Biochemist: What is the target, and where is its site?

Structural biologist: It is a Rap1a immunity protein domain-containing protein from Novosphingobium. The site is mostly helical, with hydrophobic patches, small polar residues and charged edges.

Biochemist: The target sequence is: MIVPVLAAALALTGLPKADEDDLRCLAYLSVATGKVQGDQRRKAEAGALYYLGRIESRSPQLDIGAQLEAILHAPGYGPETYQEDKARCHIQMDPLAARFEQWRGRYEGGK

The starting minibinder, 66 residues long, is: SEEEEEEIEAILNLPPRTAYRLAVRLHRRFAREDGPGSPRALRARILVFVVLVYARLEERRREEEQ

Folding the sequences together gives this model.
Amino acid sequence: MIVPVLAAALALTGLPKADEDDLRCLAYLSVATGKVQGDQRRKAEAGALYYLGRIESRSPQLDIGAQLEAILHAPGYGPETYQEDKARCHIQMDPLAARFEQWRGRYEGGK
Amino acid sequence: SEEEEEEIEAILNLPPRTAYRLAVRLHRRFAREDGPGSPRALRARILVFVVLVYARLEERRREEEQ
Repeated sequence: MIVPVLAAALALTGLPKADEDDLRCLAYLSVATGKVQGDQRRKAEAGALYYLGRIESRSPQLDIGAQLEAILHAPGYGPETYQEDKARCHIQMDPLAARFEQWRGRYEGGK
Repeated sequence: SEEEEEEIEAILNLPPRTAYRLAVRLHRRFAREDGPGSPRALRARILVFVVLVYARLEERRREEEQ
């Protein structure tokens, strides 16, 4: 039964960086969702859904639960990683505003 | 709804393995009743990930303590 443990570690090593980055945000927002209530919880849930959607759209066959466990178990995951993810994910957690501005720029710029 | 909030809160207060089982069951029920893309089904799906992440972080915390 050694294979399942090794497979989880190997799955992490083959993960595209974009999926790994988004999975770390999903992990961060999962923690936040559990810690907050009311409107703040709904915001955290919406953020988690945003990253879940990004991952599923890019890699529809990915076992997200298994990958989350692999990321949280990885030797490099620690307090510094968590703070880096928090900062990065917060910048990205206004996806409608950022996405709208990008879309508007393409429209106006590409006349 | 208020009933959904209470159900989610109850699940979050359970031991991780039990909470995971119930969150999965809740998600499957809502996905079946309302569709997998419906608001409450998606919310329940996030709850599954919340419980999974908490369970893993708790395991890691225990492994790091002597």

How do they meet?

Structural biologist: The binder's third helix lies along the site, while its first reaches the target's Arg41 and Arg42. Every structure and outcome here is predicted rather than measured. Each trial alters the best design so far, the template, and is ranked against it.

Biochemist: The swaps, always in the binder, begin with alanine in place of Arg45 and isoleucine in place of Leu57. What happens?

Structural biologist: Arg45 touches target Leu52 and forms a salt bridge with target Glu56; Leu57 touches target Leu72. The design ranks far worse. No reliable pose emerges, though losing the long arginine plausibly contributes.

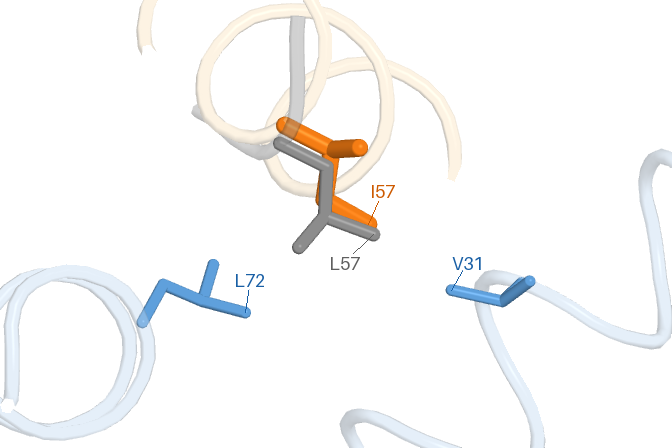
Isoleucine (orange) in place of Leu57 (gray), with target Val31 and Leu72 (blue). Each close-up shows one of several predicted models, with close polar atoms joined by dashes; a bond that most other predictions lack is treated as absent in the text.

Biochemist: What about valine in place of Leu42 and glycine in place of Arg45?

Structural biologist: Leu42 rests on target Leu49, and Arg45 pairs with target Glu56. Again the ranking is far worse, with the binder's placement uncertain. Glycine removes the side chain and may also loosen the helix.

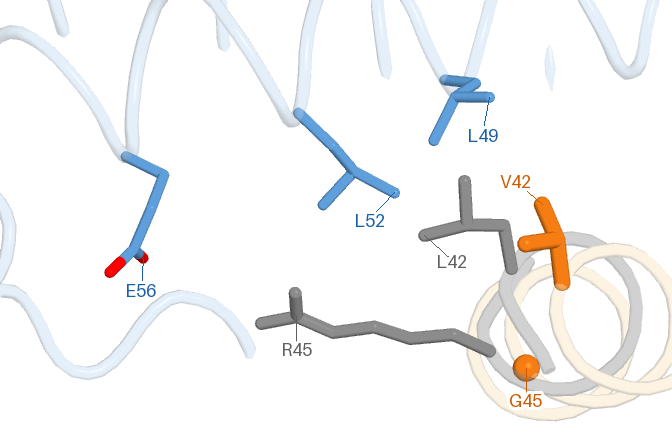
Valine and glycine in place of Leu42 and Arg45, with target Leu49, Leu52 and Glu56.

Biochemist: And phenylalanine in place of Leu42, with threonine in place of Val53?

Structural biologist: Leu42 meets target Leu49; Val53 meets target Ser30 and Leu72. This ranks far worse and yields no trustworthy complex. Either extra bulk or a hydroxyl could disturb these largely hydrophobic contacts.

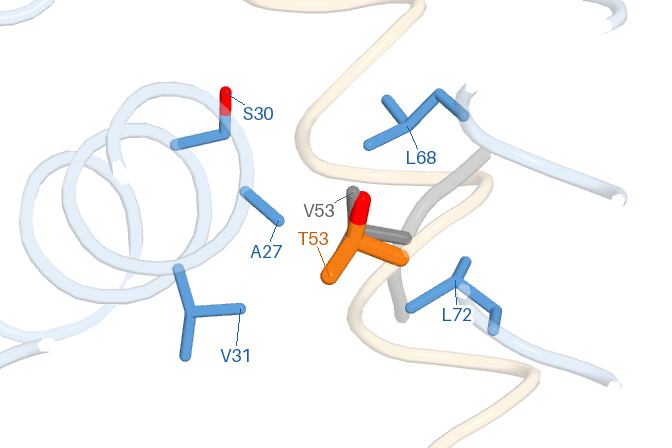
Threonine in place of Val53, with target Ala27, Ser30, Val31 and Leu72.

Biochemist: How about glutamine in place of Val50 and lysine in place of Arg60?

Structural biologist: Val50 touches target Ser30 and Thr33; Arg60 hydrogen-bonds to the backbone of target Leu72 and Tyr77. The pair ranks worse. Glutamine gains a hydrogen bond to target Thr33, but lysine only grazes target Tyr77 and Gly78. Losing arginine's backbone bonds may outweigh the gain.

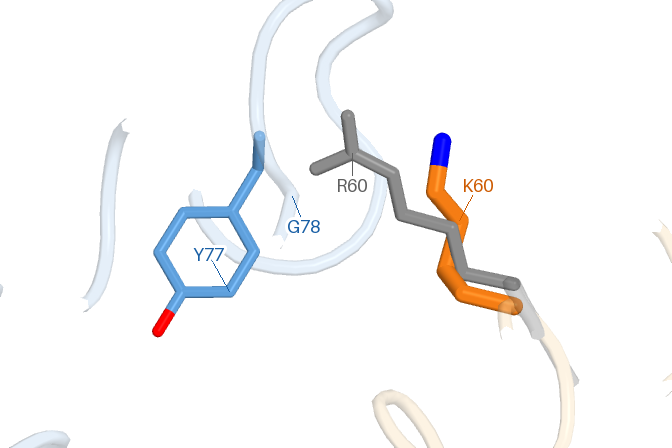
Lysine in place of Arg60, the old binder overlaid on the new pose, with target Tyr77 and Gly78.

Biochemist: What about tyrosine in place of Leu12 and asparagine in place of Val50?

Structural biologist: Leu12 hardly reaches target Arg41, while Val50 sits against target Ser30 and Thr33. This ranks far better and becomes the template. Tyr12 lies against target Thr33, Gly34 and Arg41, hydrogen-bonding to the threonine. Asn50 hydrogen-bonds to the backbone of target Ser30 and Val31. Both seem to satisfy polar groups that hydrocarbon side chains cannot, though their contributions are inseparable.

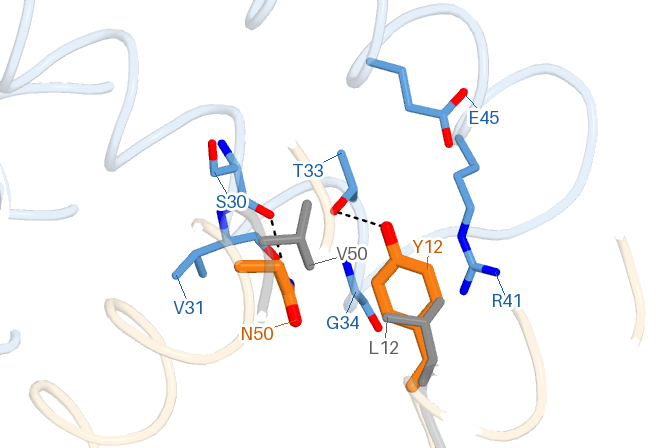
Tyrosine and asparagine in place of Leu12 and Val50, with target Ser30, Val31, Thr33, Gly34 and Arg41.

Biochemist: And isoleucine in place of Leu42, with tyrosine in place of Phe49?

Structural biologist: Leu42 contacts target Leu49; Phe49 contacts target Leu26 and Leu68. The result ranks far worse. Without a dependable pose, the effects of isoleucine's branching and tyrosine's hydroxyl cannot be told apart.

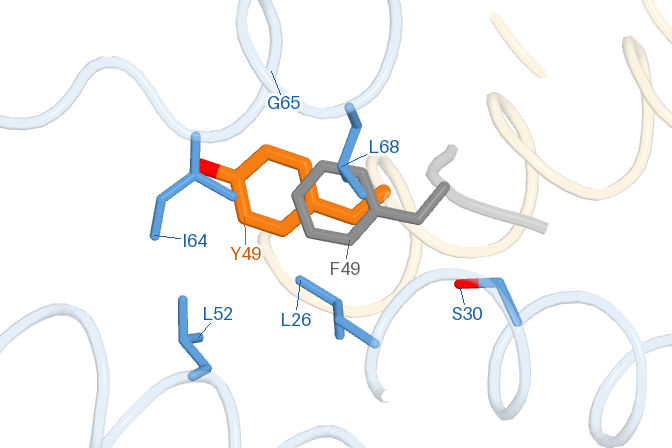
Tyrosine in place of Phe49, with target Leu26, Ile64 and Leu68.

Biochemist: What follows from lysine in place of Glu9 and serine in place of Val53?

Structural biologist: Glu9 pairs with target Arg41; Val53 nestles among target Ala27, Val31 and Leu72. It ranks far worse, with no convincing arrangement. Lysine probably repels the arginine, and serine may be too small and polar for that patch.

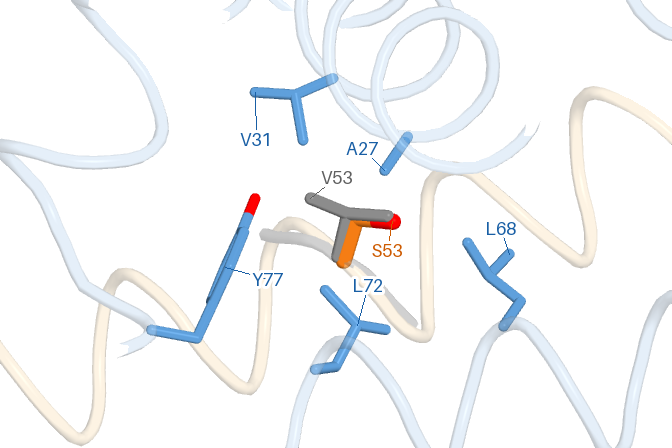
Serine in place of Val53, with target Ala27, Val31 and Leu72.

Biochemist: How do leucine in place of Arg56 and histidine in place of Glu64 fare?

Structural biologist: Arg56 touches target Leu72 and His73, bonding to the leucine's backbone; Glu64 skims target Pro79. They rank far worse. Leu56 contacts target Leu68, Glu69 and Leu72 and makes a backbone hydrogen bond to target His73, while His64 finds no lasting partner. Binder Tyr12 and Asn50 each lose a hydrogen bond, which may contribute.

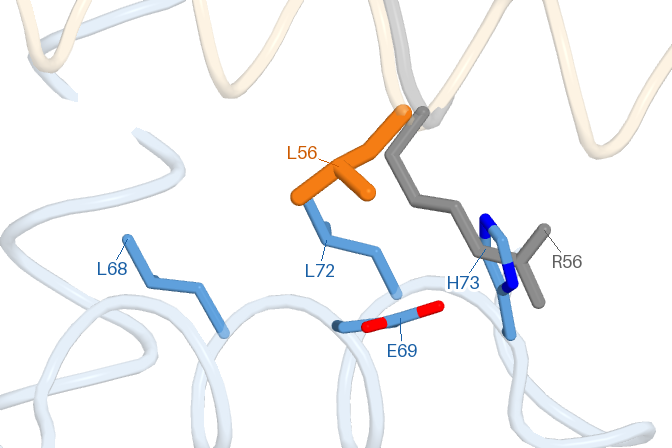
Leucine in place of Arg56, the old binder overlaid on the new pose, with target Leu68, Glu69, Leu72 and His73.

Biochemist: And leucine in place of Arg45, with valine in place of Asn50?

Structural biologist: Arg45 pairs with target Glu56; Asn50 bonds to the backbone of target Ser30 and Val31. This too ranks far worse. Leucine still touches target Leu52, and valine meets target Ser30 and Thr33, but those polar links vanish. Packing alone appears a poor substitute.

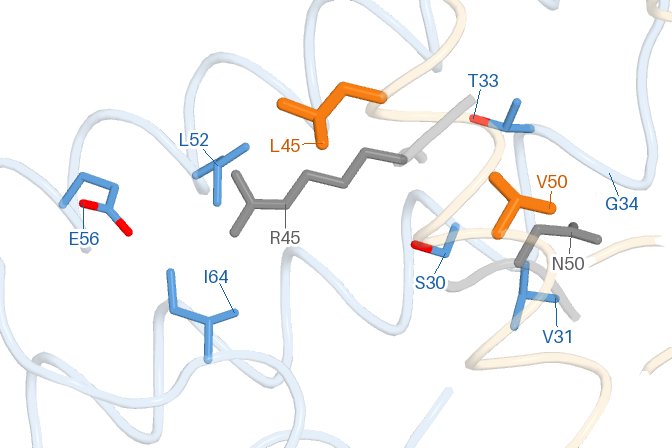
Leucine and valine in place of Arg45 and Asn50, with target Ser30, Thr33, Leu52 and Glu56.

Biochemist: What about methionine in place of Glu9 and phenylalanine in place of Val53?

Structural biologist: Glu9 bridges to target Arg41; Val53 faces target Ala27, Val31 and Leu72. The design ranks far worse and cannot be placed reliably. Methionine forfeits the charge, and the ring may overcrowd valine's space.

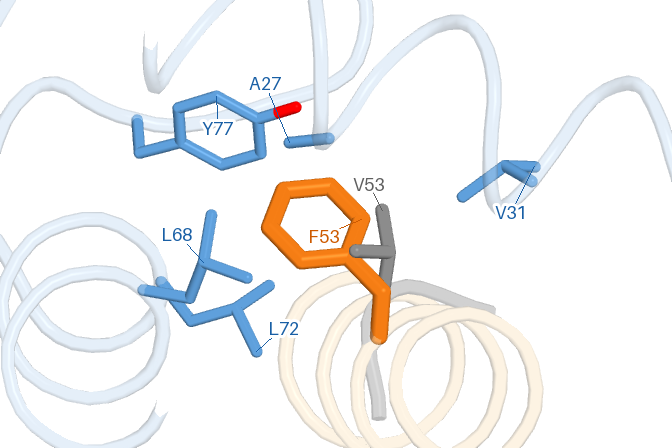
Phenylalanine in place of Val53, with target Ala27, Val31 and Leu72.

Biochemist: And methionine in place of Phe49, with tyrosine in place of the binder's Leu52?

Structural biologist: Phe49 lies on target Leu26 and Leu68; the binder's leucine just brushes target Glu69 and Leu72. Together they rank far worse, leaving the pose unresolved. Either removing one ring or adding the other could spoil the fit.

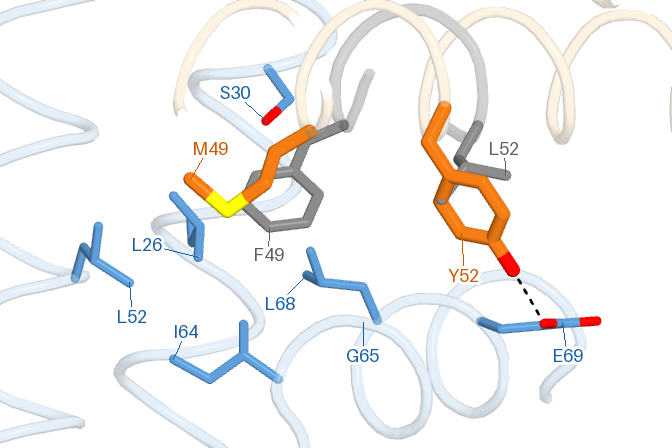
Methionine and tyrosine in place of binder Phe49 and Leu52, with target Leu26, Leu68 and Glu69.

Biochemist: How about asparagine in place of Glu5 and tyrosine in place of Phe49?

Structural biologist: Glu5 forms a salt bridge with target Arg42; Phe49 touches target Leu26 and Leu68. This ranks better, and both swaps join the template. Tyr49 keeps those contacts and adds target Ile64. Asn5 scarcely reaches target Arg42, but binder Glu9 now pairs with both target arginines. Either change could help. Since tyrosine is tolerated here, isoleucine at binder position 42 looks the likelier culprit in the earlier pairing.

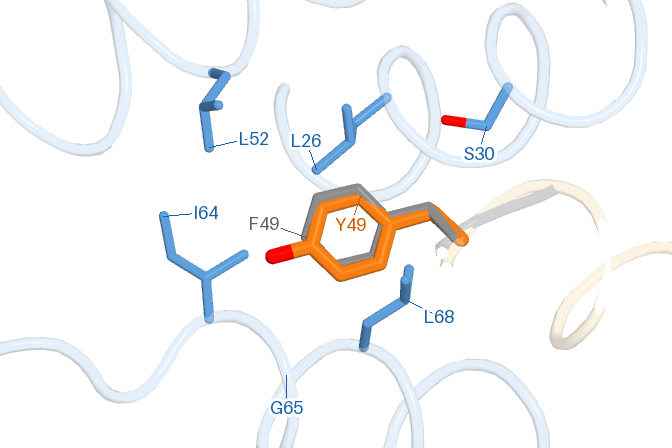
Tyrosine in place of Phe49, with target Leu26, Ile64 and Leu68.

Biochemist: What comes of leucine in place of Tyr12 and lysine in place of Arg56?

Structural biologist: Tyr12 covers target Thr33, Gly34 and Arg41; Arg56 bonds to the backbone of target Leu72. The ranking is far worse. Leucine merely grazes target Gly34, and lysine touches target Leu72 and Tyr77. Both positions lose their hydrogen bonds, a likely cost.

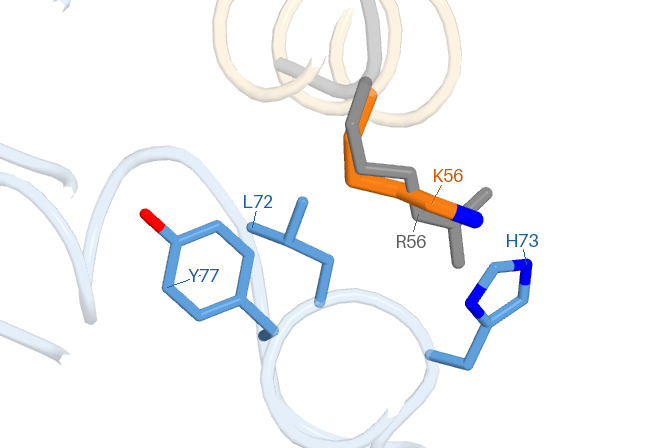
Lysine in place of Arg56, with target Leu72, His73 and Tyr77.

Biochemist: And lysine in place of Arg45, with leucine in place of Tyr54?

Structural biologist: Arg45 engages target Leu52 and Glu56; Tyr54 leans on target Val31. It ranks far worse. Lysine keeps both contacts and leucine touches target Val31 and Gly34, so local contacts do not explain it. Binder Tyr12's lost bond to target Thr33 may matter.

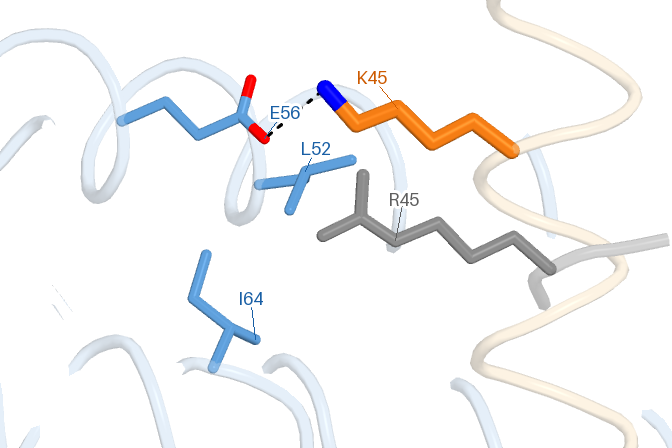
Lysine in place of Arg45, with target Leu52, Glu56 and Ile64.

Biochemist: What if lysine in place of Arg45 comes with alanine in place of Ile46?

Structural biologist: Arg45 has those same partners, and Ile46 fits against target Ser30, Ala48 and Leu49. This also ranks far worse. Lysine holds its salt bridge, but alanine reaches only target Leu49 and the binder shifts, perhaps for want of isoleucine's bulk.

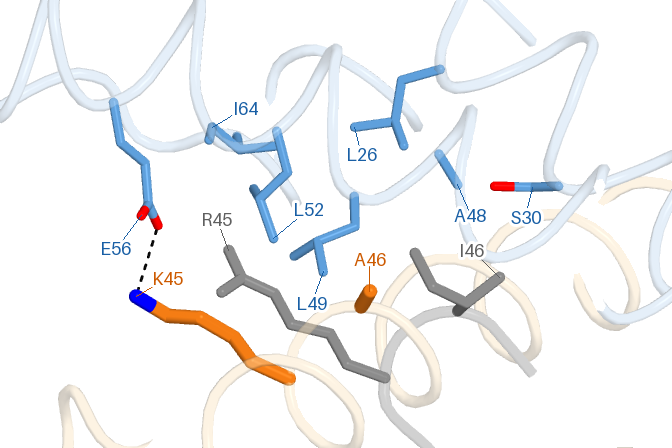
Lysine and alanine in place of Arg45 and Ile46, with target Ser30, Ala48, Leu49 and Glu56.

Biochemist: How about methionine in place of Leu42 and phenylalanine in place of the binder's Leu52?

Structural biologist: These leucines touch target Leu49 and Glu69, respectively. The pair ranks far worse. There is no credible pose to inspect, though flexible methionine or bulky phenylalanine might fit poorly.

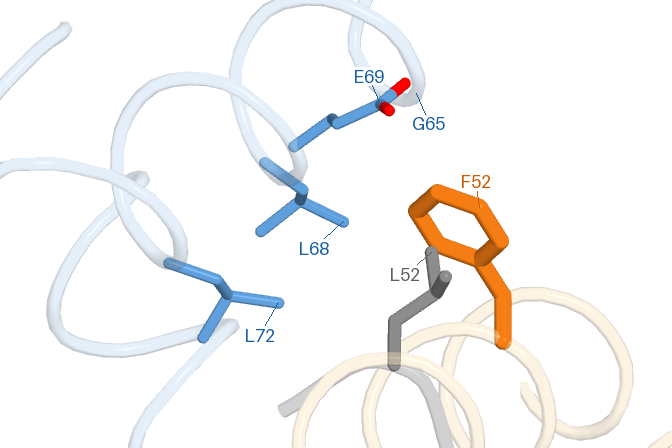
Phenylalanine in place of binder Leu52, with target Gly65, Leu68, Glu69 and Leu72.

Biochemist: And lysine in place of Arg45, with histidine in place of Leu47?

Structural biologist: Arg45 meets target Leu52 and Glu56; Leu47 has no consistent target partner. The design ranks far worse. Histidine hydrogen-bonds to target Glu45, while lysine keeps the salt bridge but leaves target Leu52. Binder Tyr12 and Leu42 also lose contacts, as in both other Lys45 designs. That suggests charge alone is insufficient, although lysine never appears as a lone swap.

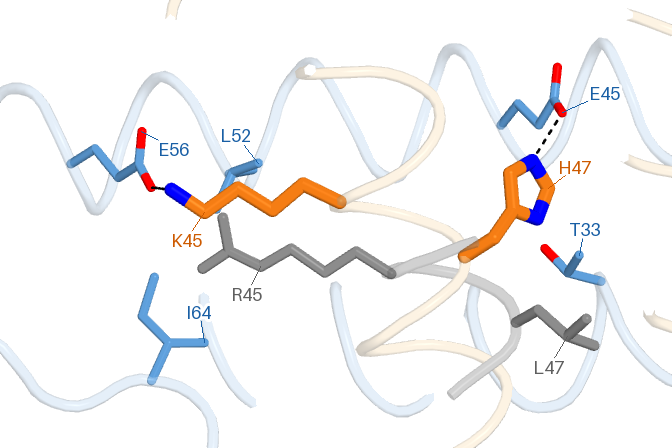
Lysine and histidine in place of Arg45 and Leu47, with target Glu45, Leu52 and Glu56.

Biochemist: Which design is best overall?

Structural biologist: The template carrying Asn5, Tyr12, Tyr49 and Asn50, which ranks far better than the start and has a confidently predicted interface. Its sequence is: SEEENEEIEAIYNLPPRTAYRLAVRLHRRFAREDGPGSPRALRARILVYNVLVYARLEERRREEEQ

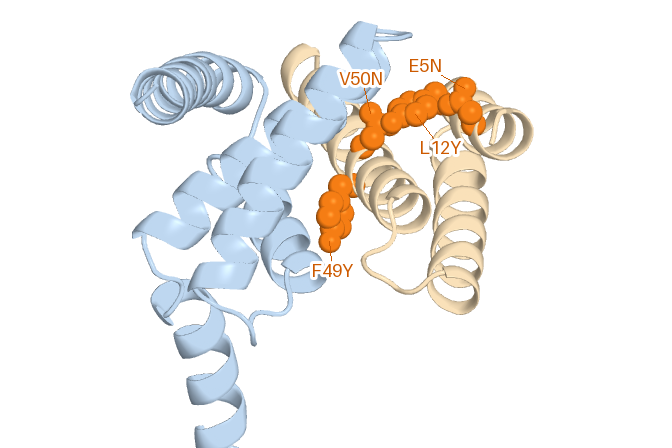
The final complex, target pale blue and binder pale orange, with side chains that differ from the start as orange spheres.

Biochemist: What does this target want from a binder?

Structural biologist: The predictions favor closely fitted hydrophobic side chains on the binder's third helix: Leu42 and Ile46 against target Leu49, an aromatic ring at position 49 against target Leu26, Ile64 and Leu68, and compact Val53 among target Ala27, Val31 and Leu72. Around target Ser30 and Thr33, they favor hydrogen bonds from the binder's Tyr12 and Asn50. At the edges, they favor acidic Glu9 facing target Arg41 and Arg42, Arg45 facing target Glu56, and the binder's Arg56 and Arg60 bonding to target backbone.

Because the swaps come in pairs, single-position lessons remain inferences. Still, the predictions argue against replacing those binder arginines, even with lysine, or removing Glu9's charge. They also disfavor reshaping Leu42, shrinking Ile46, putting a ring at binder position 52, and making Val53 polar or bulky.